Designing a minibinder for a GNAT-family acetyltransferase

A tyrosine sits on a strand near the amino terminus of our target, a GNAT-family acetyltransferase from Umboniibacter, offering both a ring to pack against and a hydroxyl for hydrogen bonding. Our binder has 85 residues. Every structure and binding effect here is computed, and none is measured.

The target sequence is: MSEAVTVYYLAIESADFVAVSSQPEGCEIKQSTQSVGALNAFFYRWVGADWGWTDKLELTSEQWQTHAEGCELWIIYDRGTPAGYFELATEKGVTDLQYFGLAPHAVGRGLGKFALEFAIAQGLLRSPKLTVNTCTWDHPAALPNYLARGFKPLYQEVEQRE

The starting binder is: MRPKTVEEIAEEIFEELEERGGDVTDEEILEVVREIMDENFPDEPSTADALAGMLKFMISFFEGKAPKYSKYFRKMRNVIEELER

Structure prediction before any mutation:
């Protein structure tokens, strides 16, 4: 039996951005300086495991490398251990927050809120507008967290999924 | 056994407000939202800004689509203002 899934599309501009977090002790966020598709593939599988991120599991190493060359990979560290990631991709003057999430071991320490604010700040340095989309199947706090940071709804789509 | 969606959590909040008779104060709305979010996110404290984010979701995606809940949205805006003070 199919299930309806809503995909929410949102955008944020600097005037609406709300940043309230202090950087957690031991938290560092660093851009991966070389495009290495295996890193993107690792984080995608690791972070997305609980949230049904499945559409890129079949990508070849070459396809992952092409993906990596089209975006910025940012790694969230907690006291020296990778704890999550996000990807930024800029196209035609608009930046998209393609993926954002924490690894399972890292939830509950305040990293996610700070890292999201950091990611938005980085995205808004690349373009006047940063976009994100999220769906019914993602972490249920994701959409409220985006709205709390100043993302505004653009539109939504309802999909039927088997 | 799947995790509840954000929409399902919002419906739980509306249903609890209805169970209290629907004539709730701003403080009662905040109490209900906090209680249900704490139940659904037990490993993370429900901060003022998480509560405000949930209320913004409820207003953004239910006002105008769920007229039976229309009595709550002005008070939800009041609660957001208080949380962001």
């Amino acid at each position: 039996m199919s299930e309806a899934v809503t995909v929410y599309y949102l955008a944020i501009e600097s005037a609406d951005f709300v940043a309230v977090s202090s950087q957690p002790e031991g938290c560092e966020i660093k851009q991966s300086t070389q495009s290495v598709g295996a890193l993107n593939a690792f984080f995608y599988r690791w972070v997305g495991a609980d949230w049904g991120w499945t559409d890129k599991l079949e990508l070849t190493s070459e396809q992952w490398q092409t993906h990596a060359e089209g975006c910025e990979l940012w790694i969230i560290y907690d006291r020296g251990t990778p704890a999550g990631y996000f990807e930024l991709a800029t196209e035609k003057g608009v930046t998209d927050l393609q993926y954002f999430g924490l690894a399972p071991h890292a939830v509950g320490r305040g990293l996610g809120k700070f890292a999201l604010e950091f990611a938005i700040a980085q995205g808004l340095l690349r373009s006047p507008k940063l976009t994100v989309n999220t769906c019914t199947w993602d972490h249920p706090a994701a959409l409220p967290n985006y709205l709390a940071r100043g993302f505004k709804p653009l539109y939504q789509e309802v999909e039927q999924r088997e | 056994m799947r995790p509840k969606t954000v929409e399902e959590i919002a419906e739980e909040i509306f249903e609890e407000l209805e169970e209290r008779g629907g004539d709730v104060t701003d403080e009662e709305i905040l109490e209900v939202v906090r209680e249900i979010m704490d139940e659904n996110f037990p490993d993370e404290p429900s901060t003022a800004d998480a509560l405000a984010g949930m209320l913004k979701f409820m207003i953004s995606f239910f006002e105008g689509k769920a007229p039976k809940y229309s009595k709550y949205f002005r008070k939800m805006r009041n609660v957001i203002e208080e949380l962001e003070r």

That tyrosine is the target's Tyr8. The site also takes in a loop bearing His139 and Pro140, a helix presenting Ala141, Leu143, Pro144 and Leu147, and the positively charged Lys113 and Arg149. Each design is built on, and compared with, the best so far, which we call the reference. Substitutions are always in the binder.

1. Before we accept p.Val6Ala, p.Glu7Asn and p.Lys56Gly together, do they hurt binding? Yes, predicted binding suffers greatly. In the reference, Val6 on the first helix rests against the target's Pro140 and Pro144, Glu7 hydrogen-bonds to Tyr8 and Thr136, and Lys56 on the third helix lies against Leu147. The variant cannot be placed reliably on the target. Shorter side chains may give up too much packing, and glycine can weaken a helix, but we cannot single out a cause. The starting design remains the reference.

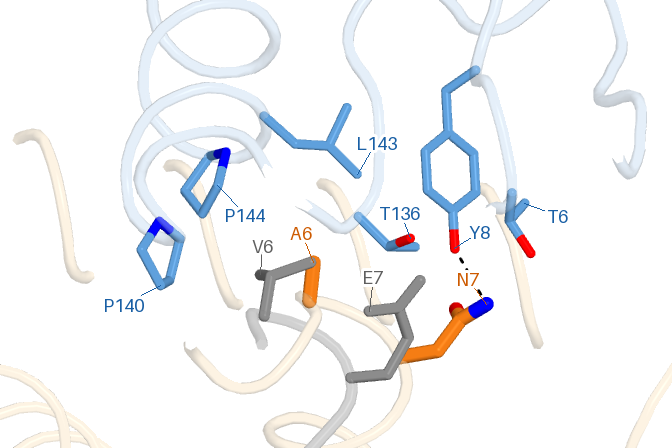
The p.Glu7Asn and p.Val6Ala substitutions near the target's Tyr8, Thr136, Pro140 and Pro144, with old side chains gray, new ones orange and target residues blue. The close-ups each come from a single predicted structure, whose polar contacts are dashed; the description keeps to bonds found in a majority of the models.

2. Relative to the reference, is p.Phe61Ile a tighter or a looser binder? Looser, by prediction. On the third helix, Phe61 reaches the target's Tyr8, Leu143 and Pro153, whereas isoleucine retains only Tyr8. The smaller side chain probably covers this hydrophobic patch less fully. We keep the reference.

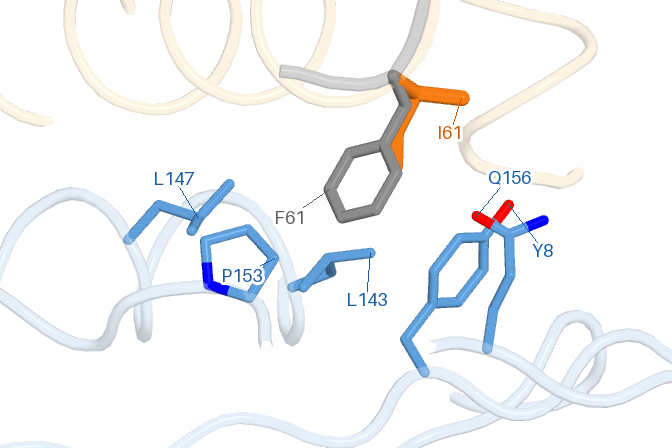
The p.Phe61Ile substitution beside the target's Tyr8, Leu143 and Pro153.

3. What is the net effect of combining p.Phe41Lys, p.Glu44Asp and p.Ser60Gly? A large net loss in computed binding, so we discard them. The binder's loop residue Phe41 normally lies against the target's His139, Pro140 and Ala141, while Glu44 only brushes Val107 and Gly108, and Ser60 grazes Pro153. No dependable arrangement emerges for the variant. Putting a charge in place of a well-packed ring is a plausible cause, though the other substitutions may contribute.

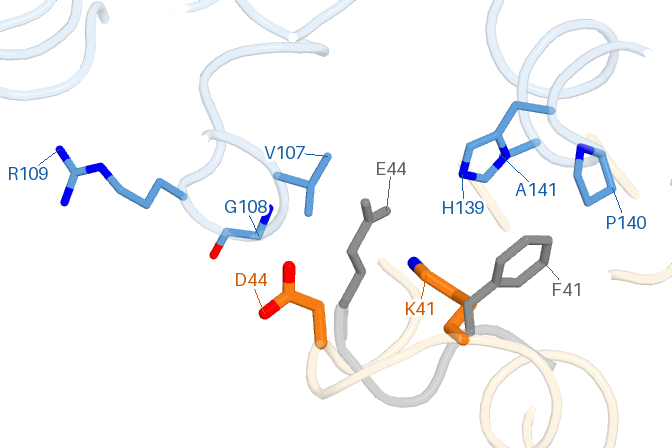
The p.Phe41Lys and p.Glu44Asp substitutions, overlaid on the earlier design's pose, near the target's Val107, His139, Pro140 and Ala141.

4. Would p.Glu18Met tighten or loosen the grip on the target? Neither, the prediction suggests. Neither glutamate nor methionine makes lasting contact with the target from this spot on the first helix, which probably explains the indifference. Glu18 stays.

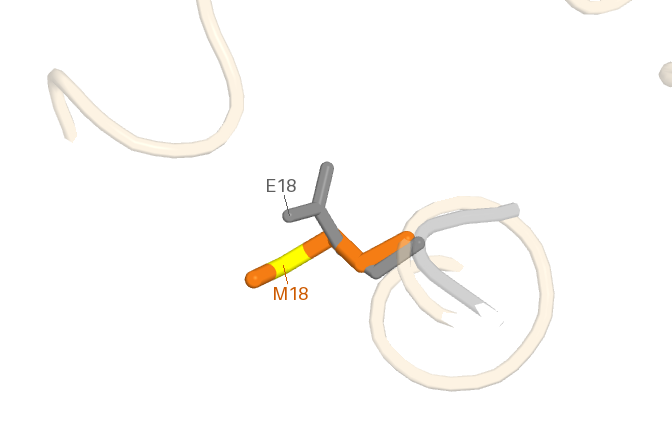
The p.Glu18Met substitution, with no target residue near enough to draw.

5. What do p.Phe41Met, p.Thr47Asp and p.Phe61Ile together do to affinity? They raise predicted affinity, and this design becomes the reference. Met41 keeps hydrophobic contact with the target's Pro140 and Ala141 but lets go of His139. Loop residue Thr47 has no regular partner, while Asp47 forms a salt bridge with the target's Lys113. Ile61 again touches only Tyr8. Elsewhere, the binder's Asp43 gains a hydrogen bond to His139, and Glu44 settles against Ala141. Since p.Phe61Ile alone is unfavorable, the gain presumably comes from the loop substitutions, but we cannot divide the credit between them.

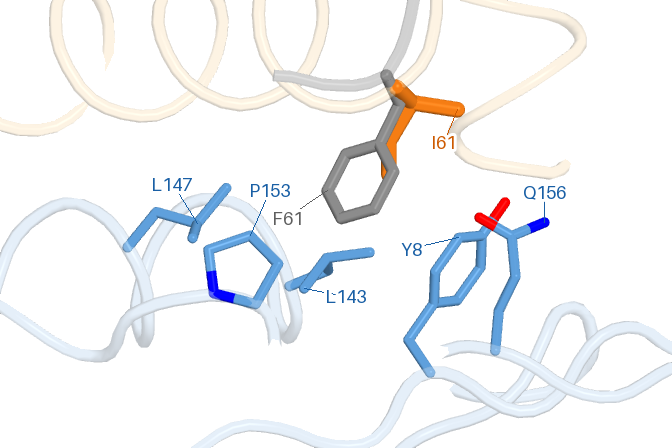
The p.Phe61Ile substitution in this combination, beside the target's Tyr8, Leu143 and Pro153.

6. True or false: p.Ile9Gln would cost the binder some of its binding. True, predicted binding falls. Ile9 on the first helix packs against the target's Pro140, which glutamine hardly reaches. The binder's Val6 also leaves Pro140, Met41 leaves Ala141, and the hydrogen bond to His139 passes from Asp43 to Glu44. A polar amide seems a poor partner for the proline ring, so we retain Ile9.

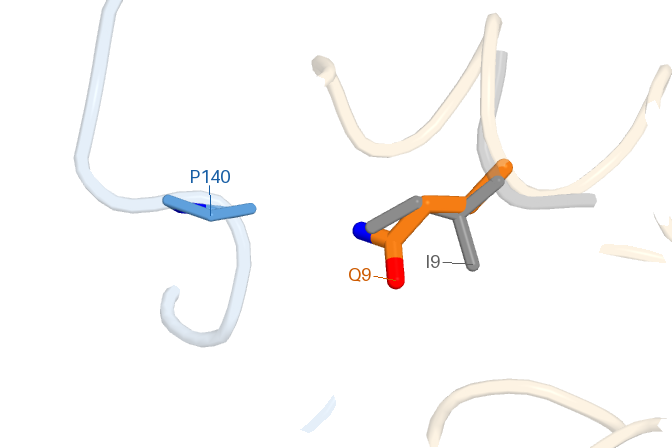
The p.Ile9Gln substitution next to the target's Pro140.

7. Suppose we make p.Asp43Lys: does it hurt binding? Yes, modelled binding suffers. Asp43, in the binder's loop, hydrogen-bonds to the target's His139. Lysine instead leans on Val107, and neighboring Glu44 loses its contact with Ala141. Reversing the charge may unsettle a loop that approaches the target near Lys113. Asp43 stays.

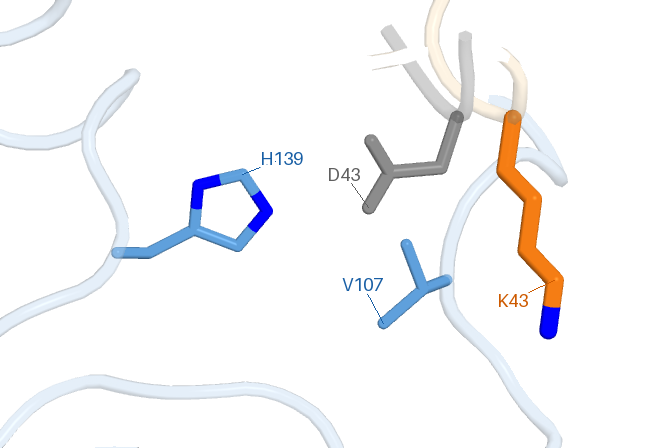
The p.Asp43Lys substitution near the target's Val107 and His139.

8. Is p.Phe57Ile tighter or looser than the reference? Much looser, by prediction, and we set it aside. Phe57 on the third helix contacts the target's Tyr8 and Leu143. Isoleucine gives up Tyr8 and lies against Leu143, Pro144 and Leu147. Those are reasonable hydrophobic partners, so the contacts alone do not explain so large a loss. Perhaps a side chain that branches close to the backbone fits this helical position badly.

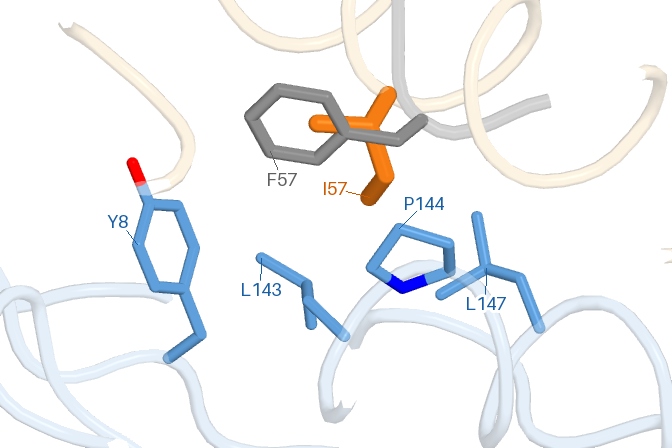
The p.Phe57Ile substitution among the target's Tyr8, Leu143, Pro144 and Leu147.

9. What is the net effect of p.Thr25Ser? Essentially none on computed binding. The substitution removes a methyl group from a binder loop, and neither residue engages the target consistently. The reference is unchanged.

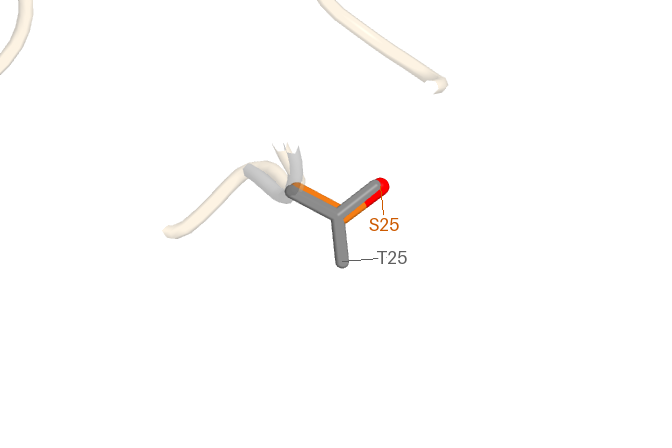
The p.Thr25Ser substitution, with no target residue within drawing range.

10. Would p.Glu7Leu tighten or loosen the grip? The prediction is that it loosens it. Glutamate hydrogen-bonds to the target's Tyr8 and Thr136 and packs against the tyrosine. Leucine merely rests on Thr136, and a new contact between the binder's Arg2 and the target's Trp137 does not make up the difference. A nonpolar side chain may be ill suited to a place among hydroxyl groups. We keep Glu7.

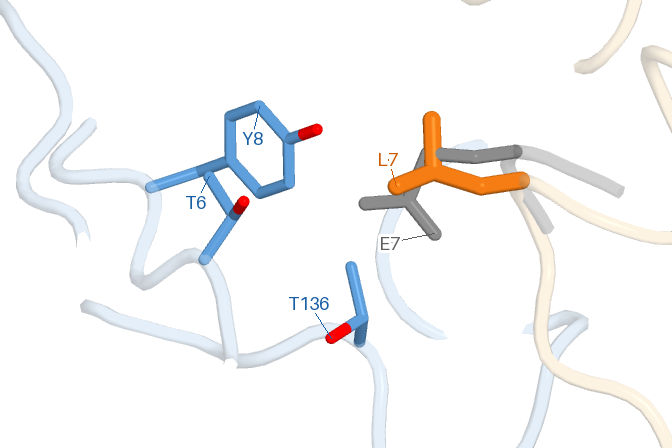
The p.Glu7Leu substitution near the target's Tyr8 and Thr136.

11. What does p.Glu7Asp do to affinity? It leaves predicted affinity about where it is. The shorter acid still hydrogen-bonds to the target's Tyr8, but loses the bond to Thr136 and the packing against the ring. Those contacts appear dispensable with this polar replacement. With no clear gain, the reference stands.

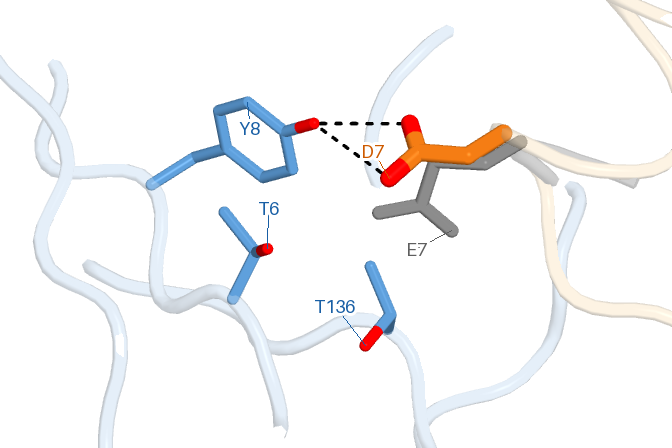
The p.Glu7Asp substitution near the target's Tyr8 and Thr136.

12. True or false: p.Thr5Val, p.Met54Gln and p.Phe57Arg together would cost binding. True, and the predicted loss is large. In the reference, Thr5 in the opening loop touches the target's Thr136, Met54 on the third helix skims Pro144, and Phe57 meets Tyr8 and Leu143. The variant's position on the target is too uncertain for us to read new contacts. Arginine facing a hydrophobic surface is suspect, but this design does not isolate it. We keep none of these substitutions.

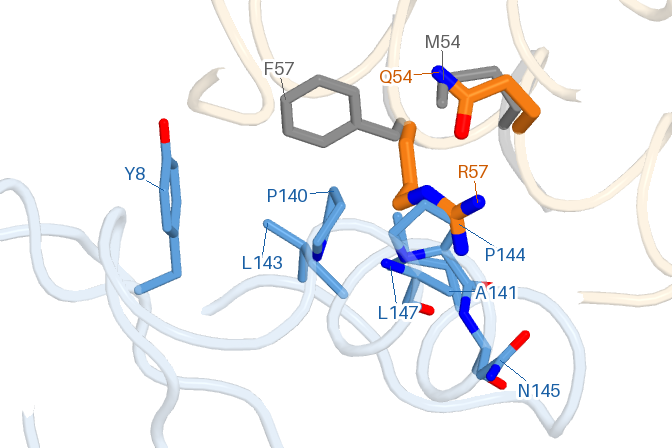
The p.Phe57Arg and p.Met54Gln substitutions, overlaid on the earlier design's pose, near the target's Tyr8, Leu143 and Pro144.

13. Before we accept p.Met37Trp, does it hurt binding? No, it is predicted to help. Met37 on the second helix has no stable contact with the target, whereas the larger tryptophan reaches Ala141 and Pro144. The binder's Arg2 also picks up the target's Trp137. The broad indole ring likely covers nonpolar surface that methionine leaves open. This design becomes the reference.

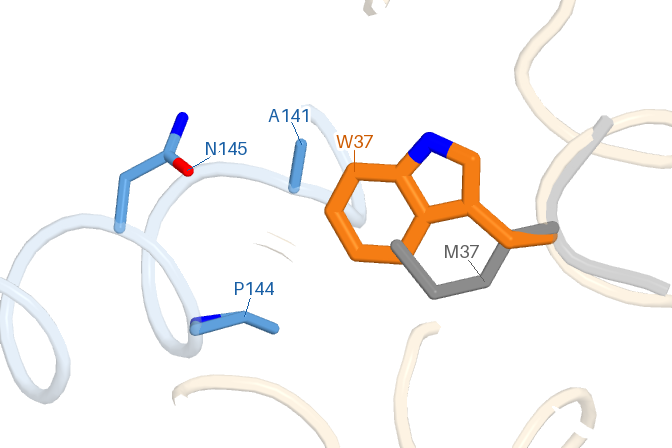
The p.Met37Trp substitution beside the target's Ala141 and Pro144.

14. Is p.Phe57Ala tighter or looser than the reference? Tighter, by prediction, and we carry it forward. Phenylalanine contacts the target's Tyr8 and Leu143, while alanine contacts Leu143 and Pro144. The binder's Ile61 now reaches Leu143 as well, although Asp43 loses its hydrogen bond to His139. A small, helix-favoring residue may let the third helix seat more snugly. Isoleucine also gives up Tyr8 yet fares badly, so shape seems to matter more than that contact, with the caution that isoleucine is tested without Trp37.

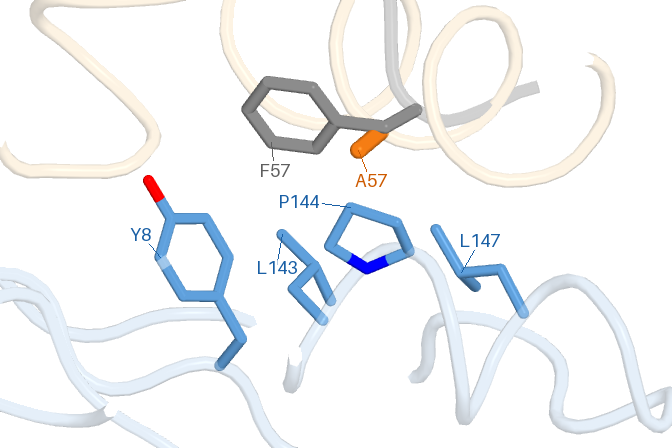
The p.Phe57Ala substitution among the target's Tyr8, Leu143 and Pro144.

15. What is the net effect of p.Lys56Leu, p.Ala57Trp and p.Lys65Glu together? A large net loss in modelled binding. Lys56 packs against the target's Leu147 and hydrogen-bonds to its backbone, while leucine scarcely touches it. Trp57 trades Pro144 for Tyr8 and keeps Leu143, which Ile61 loses. In the following loop, Glu65 fails to hold the hydrogen bond that Lys65 makes to the target's Gln156. Asp43 regains its bond to His139, to no avail. Crowding and lost lysine contacts could both contribute, and we keep the reference.

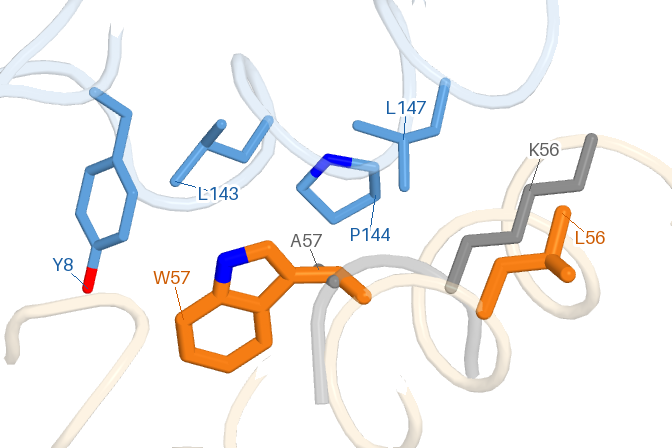
The p.Ala57Trp and p.Lys56Leu substitutions near the target's Tyr8, Leu143, Pro144 and Leu147.

16. Would p.Glu7Thr tighten or loosen the grip? Likely neither, as predicted binding is about the same. Glutamate packs against and hydrogen-bonds to the target's Tyr8 and Thr136, whereas threonine only grazes Thr136. Those hydrogen bonds therefore seem inessential, and leucine's penalty may reflect its nonpolar bulk instead. Glu7 remains.

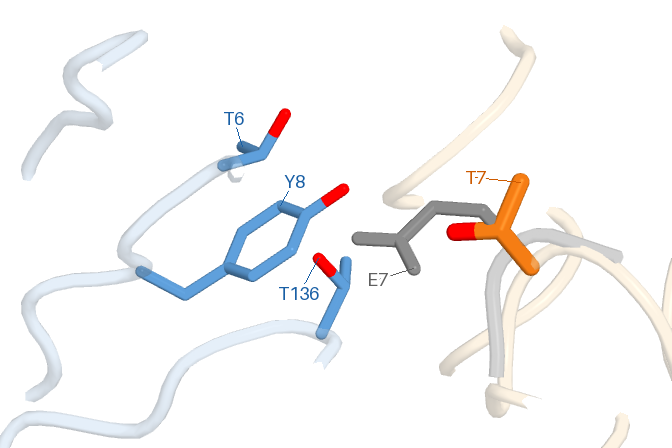
The p.Glu7Thr substitution near the target's Tyr8 and Thr136.

Design 14 is the best overall, carrying p.Met37Trp, p.Phe41Met, p.Thr47Asp, p.Phe57Ala and p.Phe61Ile. It is predicted to bind far better than the starting design, with a confidently modelled interface.

Its sequence is: MRPKTVEEIAEEIFEELEERGGDVTDEEILEVVREIWDENMPDEPSDADALAGMLKAMISIFEGKAPKYSKYFRKMRNVIEELER

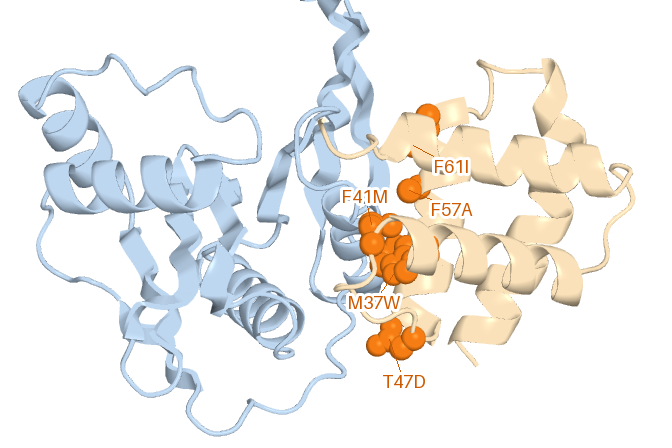
The whole final complex, with the target pale blue, the binder pale orange and side chains that differ from the start as orange spheres.

What does this target want? The predictions favor hydrophobic cover over its Pro140, Ala141 and Pro144, supplied by the binder's Val6, Ile9, Met41 and a large ring at position 37. Facing the target's Leu143, they favor a small alanine at binder position 57, with hydrophobic position 61 reaching Leu143 and Tyr8.

Around that core, the favored design sets Asp47 and Asp49 against the target's Lys113, with Asp49 also pairing with Arg149, and keeps Lys56 and Lys65 for hydrogen bonds to the Leu147 backbone and Gln156. None of these residues is tested alone. Binder position 7 accepts glutamate, aspartate or threonine, and the substitutions at 18 and 25 make little difference.

The predictions advise against leucine at binder position 7, glutamine at 9, lysine at 43 and isoleucine at 57. On the weaker evidence of combined substitutions, they also disfavor lysine at 41 and arginine or tryptophan at 57.